Engineer: The target is the flagellar export protein FliJ from Paracoccaceae: MDKQLVALRNLTGLVLDAERMKLQQIIKAEQDLAKQVAELDRESNKRAAQLLAKGGMDTALLAGADLRWQNWVQQQKRSLNTRRSAILAKQEEQRLKAQKAFGQAEAVARLLEKSAEEARLKSGRA

The starting minibinder is: MDIFDEFERFAGDPILGRALQALREASGLDPELQRFAARLVDEVAEASPGTEEEIRQVREVVRRFLDRIP

Analyst: Every structure and outcome here is predicted by a model, and none is measured.

Engineer: The first mutant is F36→L/A37→E, in the binder's third helix. F36 rests against target L8, T12 and Q104, while A37 grazes L8 and L11. Would it be preferred over the starting design?

Analyst: No, the starting design is predicted to bind far better. The mutant has no reliable placement on the target. Leucine covers less surface than phenylalanine, and glutamate brings a charge beside two target leucines, so either edit could be responsible.

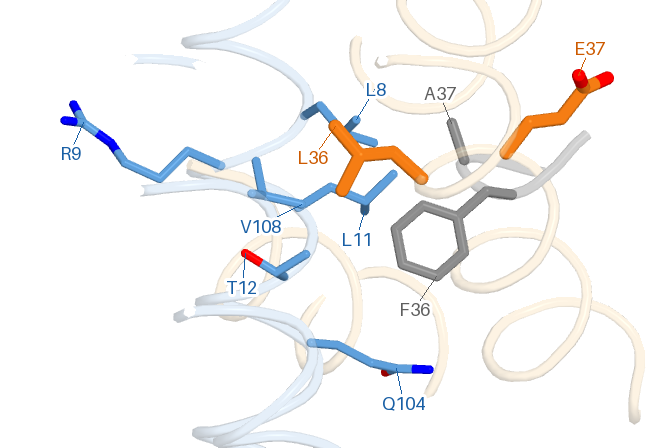
F36→L/A37→E laid onto the earlier pose near target L8, L11, T12 and Q104, with old side chains gray, new ones orange and target residues blue. Here and below, any dashes link polar atoms that lie close in one sampled model; the text counts only contacts that most of the models share.

Engineer: Binder L29, in a loop, lies against target Q4, L5 and L8. E43, in helix 3, touches target V15 and sits near the like charge of E19. Is L29→M/E43→S likely to harm binding?

Analyst: Yes, it is predicted to be harmful. M29 keeps target Q4 and L8 but loses L5, while S43 still touches V15 and removes the charge repulsion. The lost hydrophobic contact may outweigh that relief, though neither edit is tried alone.

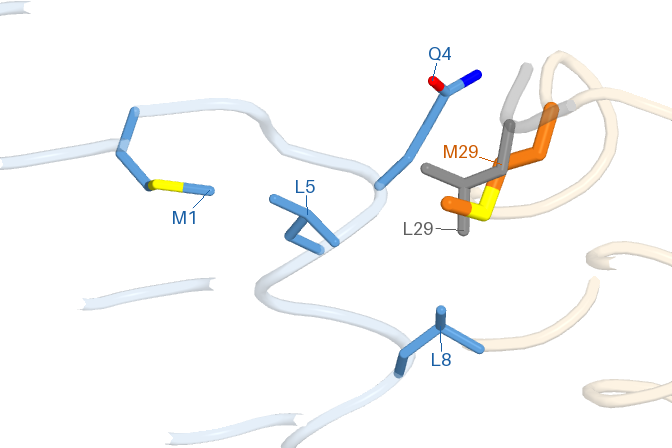
L29→M beside target M1, Q4, L5 and L8.

Engineer: A22, in the binder's second helix, sits against target A7 and L11. Does A22→V tend to improve or spoil binding?

Analyst: It spoils predicted binding badly, leaving no dependable complex. The helices probably approach too closely here for valine's two extra methyl groups, and its branching also suits a helix less well.

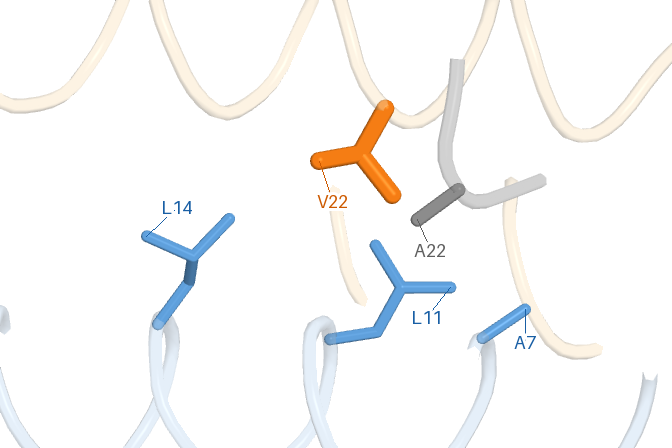
A22→V beside target A7, L11 and L14.

Engineer: L66, in the binder's fourth helix, makes no lasting contact with the target. Would L66→R be preferred over the incumbent, which is still the starting design?

Analyst: Yes, it is predicted to bind better and becomes the incumbent. R66 has no lasting target contact either, so the interface doesn't explain the gain. An effect on the binder's own fold or charge is possible.

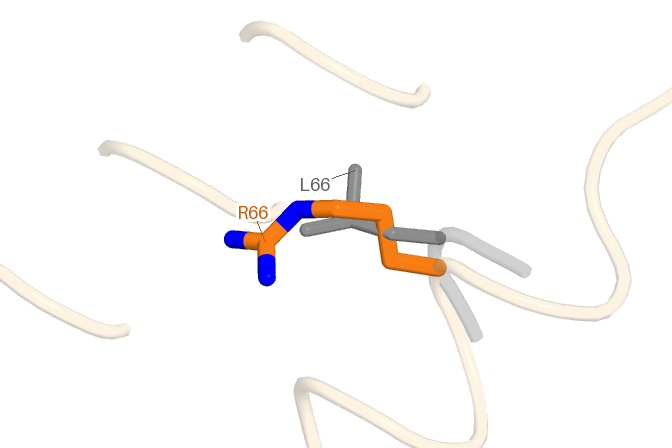
L66→R, with no target residue close enough to be drawn.

Engineer: Back to the loop leucine that meets target Q4, L5 and L8. Is L29→F likely to be harmful?

Analyst: Yes, severely, by the prediction. No convincing arrangement of the two chains remains. Phenylalanine is hydrophobic too, so shape is the likely problem: a rigid, flat ring may not fit where leucine does.

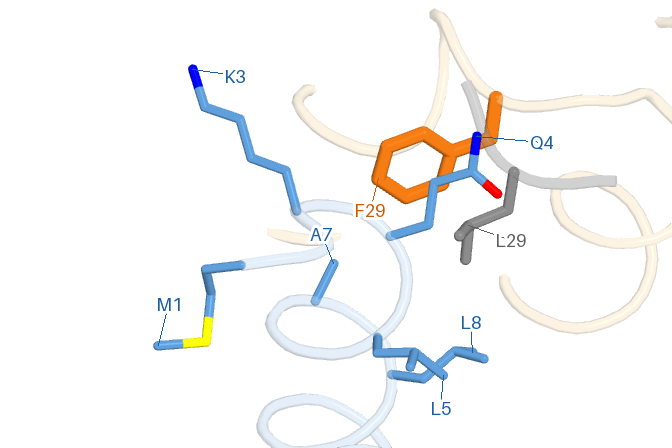
L29→F among target M1, K3, Q4, L5, A7 and L8.

Engineer: Binder A19, in helix 2, brushes target L11 and L14, and L40, in helix 3, presses on L11, T12 and V15. Does A19→V/L40→I improve or spoil binding?

Analyst: Predicted binding is much poorer, and the binder's position becomes uncertain. Both edits introduce branching next to the backbone, which could crowd the approach to target L11. Their effects can't be separated.

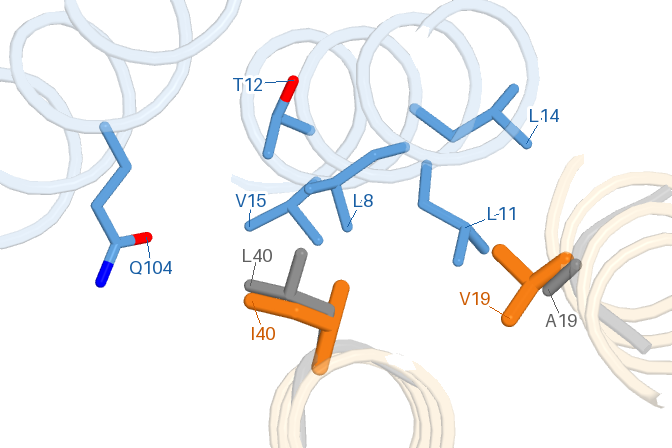
A19→V/L40→I near target L11, T12, L14 and V15.

Engineer: Binder A37 has only light contact with target L8 and L11. Would A37→P be preferred over the incumbent?

Analyst: No, the incumbent is predicted to bind far better, and the mutant finds no settled position. Proline lacks the backbone hydrogen-bond donor a helix needs, so it probably distorts the stretch carrying binder F36 and L40.

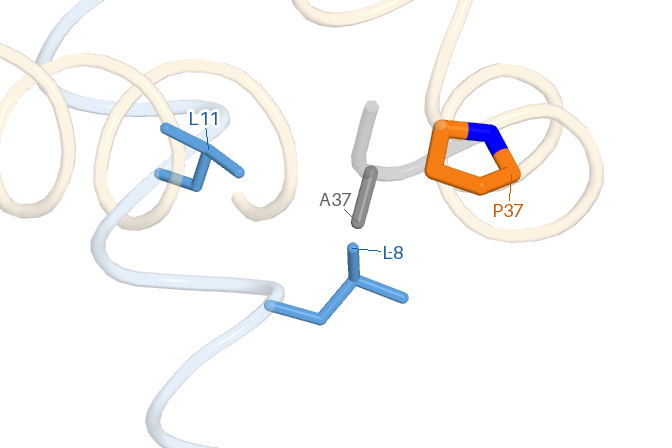
A37→P laid onto the earlier pose beside target L8 and L11.

Engineer: A37→H/V44→L changes that same alanine and a helix 3 valine that contacts target L14 and V15. Is it likely to be harmful?

Analyst: Yes, the predicted harm is large, with no trustworthy binding geometry. Histidine may be too bulky and polar beside target L8 and L11. This pair can't show what leucine at 44 does by itself.

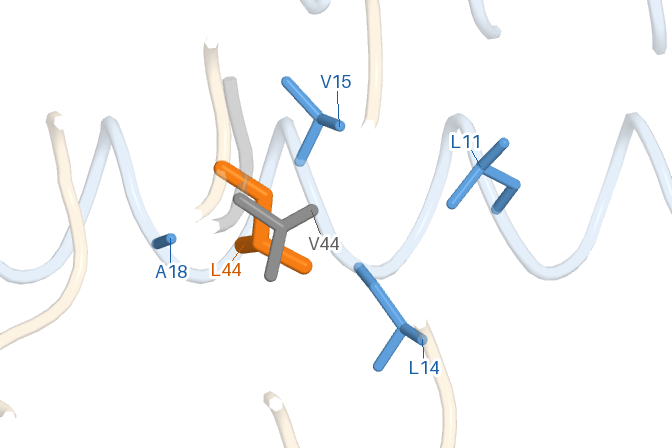
V44→L beside target L11, L14, V15 and A18.

Engineer: Binder G28, at the end of helix 2, just reaches target Q4. Does G28→Y, together with A37→M beside target L8 and L11, improve or spoil binding?

Analyst: It is expected to spoil it greatly, and the complex is no longer well defined. Tyrosine could be at fault, but every replacement of A37 so far belongs to a much poorer mutant. That suggests little room there, even for a flexible hydrophobic chain.

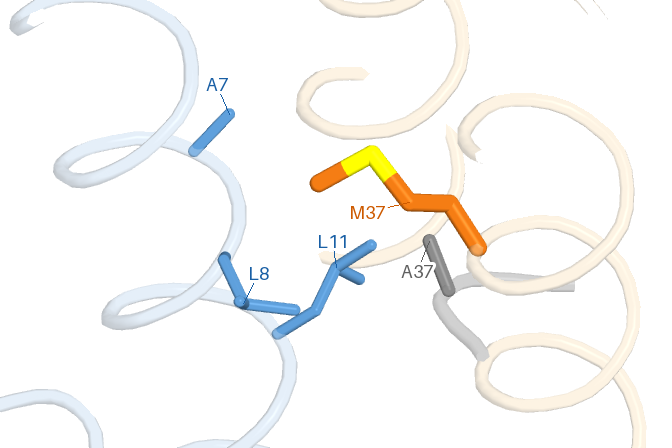
A37→M beside target A7, L8 and L11.

Engineer: Binder F36 covers target L8, T12 and Q104, and L40 covers L11, T12 and V15. Would F36→W/L40→E be preferred?

Analyst: No, the incumbent is predicted to bind better. The mutant shifts on the target. W36 now meets L11 and T12, while E40 keeps only V15 and lies near the negative E19.

Elsewhere, binder I15 gains target M21, R18 forms a salt bridge with D17, and E25 reaches A7. Binder L29 loses target L5, V41 loses L11, and E43 loses V15. The new contacts apparently don't repay the disruption of the hydrophobic center.

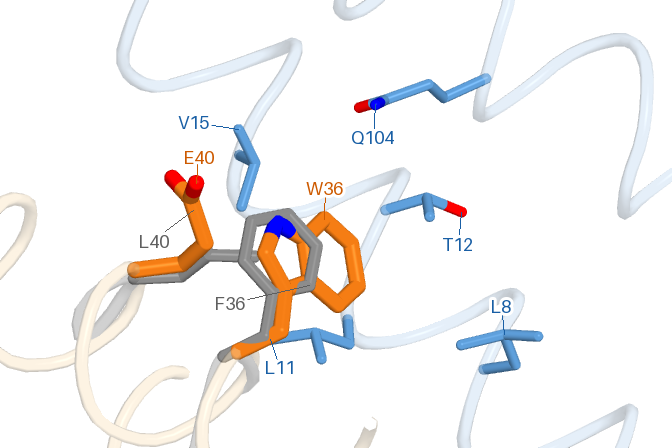
F36→W/L40→E with the old binder laid onto the new pose, near target L8, L11, T12, V15 and Q104.

Engineer: Binder G28 skims target Q4, and L33, in helix 3, skims L8. Is G28→L/L33→E likely to be harmful?

Analyst: Yes, it is predicted to be very harmful, and the binder can't be placed with confidence. Glutamate puts a charge next to hydrophobic target L8 and may weaken the binder's own packing, but this mutant doesn't isolate it.

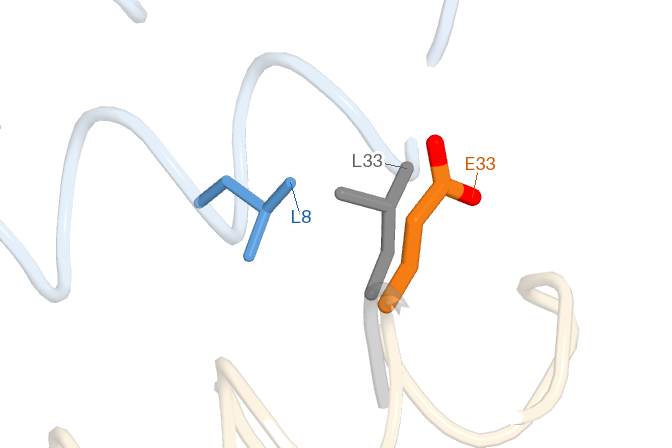
L33→E beside target L8.

Engineer: Does L33→I alone, at that light contact with target L8, improve or spoil binding?

Analyst: It spoils modelled binding badly, again without a dependable complex. So slight a contact hardly explains this. Isoleucine is just as large and hydrophobic, so leucine's particular shape may support the start of helix 3.

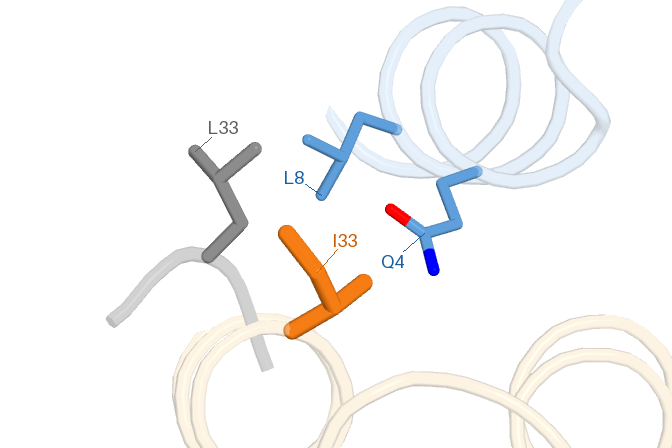
L33→I near target Q4 and L8.

Engineer: Would L40→F, replacing the leucine against target L11, T12 and V15, be preferred over the incumbent?

Analyst: No, the incumbent is expected to bind far better. The mutant has no clear docking position. The ring probably overfills the site, and since the mutants with isoleucine and glutamate also lose, this spot seems to need leucine's shape as well as its hydrophobicity.

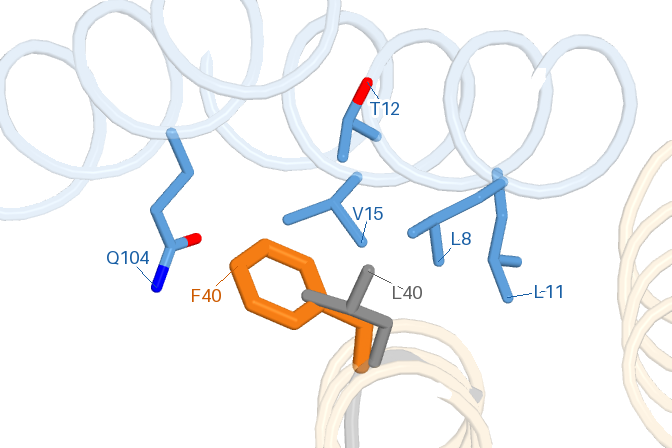
L40→F laid onto the earlier pose among target L8, L11, T12, V15 and Q104.

Engineer: G28→A/L29→V changes the glycine near target Q4 and the leucine on Q4, L5 and L8. Is it likely to be harmful?

Analyst: Yes, strongly so in the prediction, which offers no reliable placement. Valine may be too short to span those three target residues. That fits the other losses with L29 replaced, though the alanine could contribute.

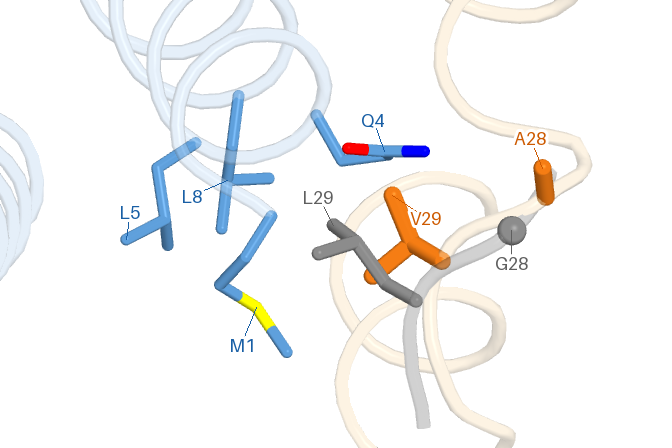
G28→A/L29→V beside target M1, Q4, L5 and L8.

Engineer: Binder A19 only brushes target L11 and L14. Does A19→G improve or spoil binding?

Analyst: Predicted binding falls sharply. G19 retains only a faint contact with target L14, and the binder shifts. Its I15 gains target A18 and M21, and R18 pairs with D17, but L29 loses L5 and L8, and F36 loses Q104. Alanine's methyl group probably steadies helix 2 and helps seat it.

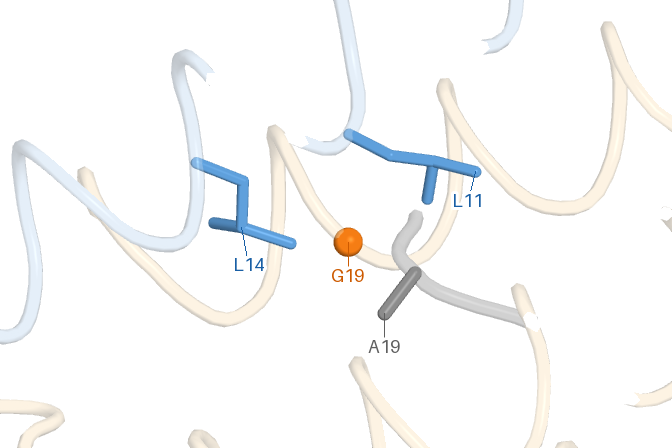
A19→G beside target L11 and L14.

Engineer: Binder A26, in helix 2, lightly meets target Q4 and A7, and V44 rests on L14 and V15. Would A26→R/V44→Y be preferred?

Analyst: No, the incumbent is predicted to bind much better, and the mutant's position is unresolved. Both side chains grow considerably, and either could hold the helices apart.

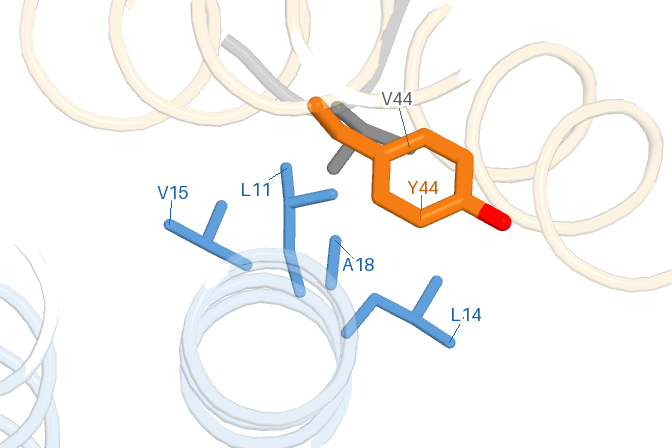
V44→Y laid onto the earlier pose near target L11, L14, V15 and A18.

Engineer: G28→L/V44→L changes the glycine that grazes target Q4 and the valine on L14 and V15. Is it likely to be harmful?

Analyst: No, it is predicted to be beneficial, and it becomes the incumbent, keeping R66. L28 settles against target Q4, and L44 holds L14 and V15. Binder E25 gains a salt bridge with target K3 and contact with A7, and F36 reaches V108.

Leucine favors helices more than either old residue and may fill the edges of the site better. Each edit has appeared in a losing pair, which now points to their partners, L33→E and A37→H, as the likely problems.

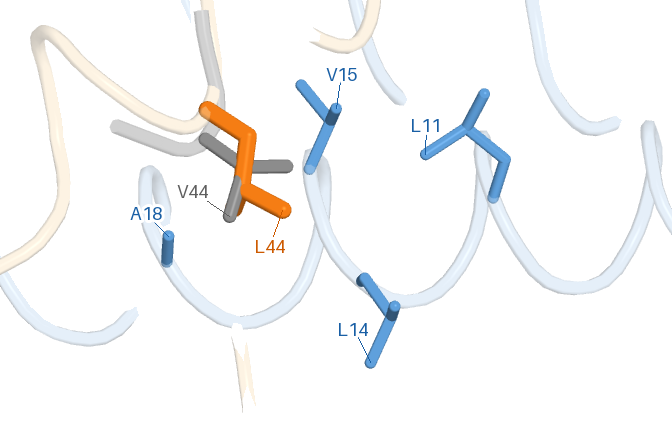
V44→L against target L11, L14, V15 and A18.

Engineer: In this incumbent, loop residue D30 has no lasting target contact, and E43 forms a salt bridge with target K100. Does D30→P/E43→Q improve or spoil binding?

Analyst: It improves predicted binding, and both edits carry forward. P30 remains without steady contact, while Q43 trades the salt bridge for a hydrogen bond to target Q104. Proline may stiffen the loop beside binder L29, and a neutral amide may sit more easily near target E19. Neither can take the credit alone.

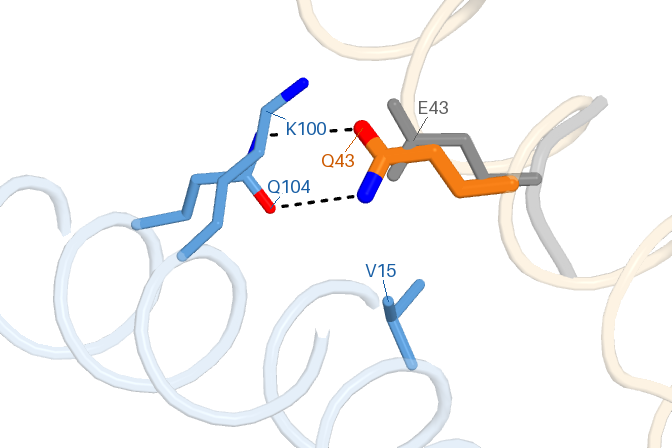
E43→Q near target V15, K100 and Q104.

Engineer: Binder L28 now lies against target Q4. Would reverting it with L28→G be preferred over the incumbent?

Analyst: No, neither is predicted to bind better, so L28 stays. G28 only grazes target Q4, and both the salt bridge from binder E25 to K3 and the hydrogen bond from Q43 to Q104 disappear. Those contacts seem dispensable. This also suggests that V44→L supplies most of the gain from the leucine pair, although the background has since changed.

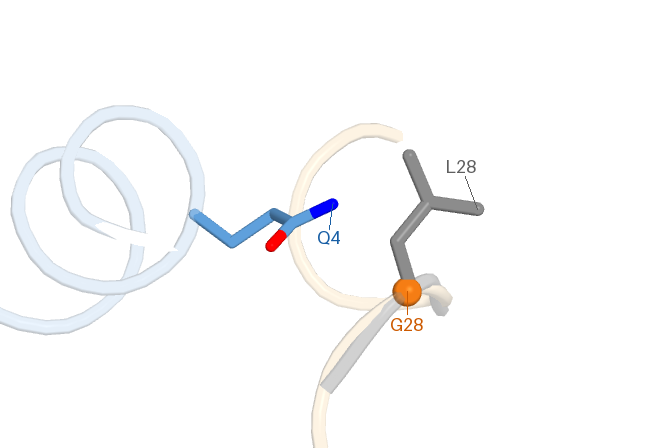
L28→G beside target Q4.

Engineer: Which design is best overall, and what does this target want from a binder?

Analyst: The best carries G28→L/D30→P/E43→Q/V44→L/L66→R. It has a confidently modelled interface and is predicted to bind far better than the start: MDIFDEFERFAGDPILGRALQALREASLLPPELQRFAARLVDQLAEASPGTEEEIRQVREVVRRFRDRIP

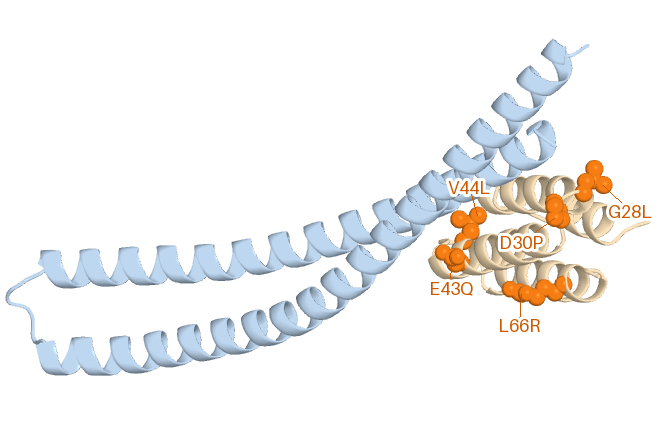
The whole final complex, with the target pale blue, the binder pale orange and the side chains that differ from the start as orange spheres.

Analyst: The predictions favor a close hydrophobic fit along the target's L5, L8, L11, L14 and V15. Binder L29 covers target Q4, L5 and L8, F36 spans L8, T12, Q104 and V108, and L40 covers L11, T12 and V15. Binder V41 adds contact with target L11, and L44 with L14 and V15. Leucine is the favored shape at 29, 33, 40 and probably 44, and phenylalanine at 36, though that position is only ever changed in pairs.

Where the helices come close, at binder 19, 22 and 37, the predictions favor alanine. The rim can be polar, with binder E25 by target K3 and Q43 by Q104, but those bonds appear optional, and position 28 takes leucine or glycine. Arginine at 66 is favored for reasons the contacts don't show.

The predictions argue against rings at 29 or 40, extra bulk at the close alanines, charge on the hydrophobic strip, proline at 37 and glycine at 19. Even a swap as mild as leucine to isoleucine at 33 is predicted to cost a great deal.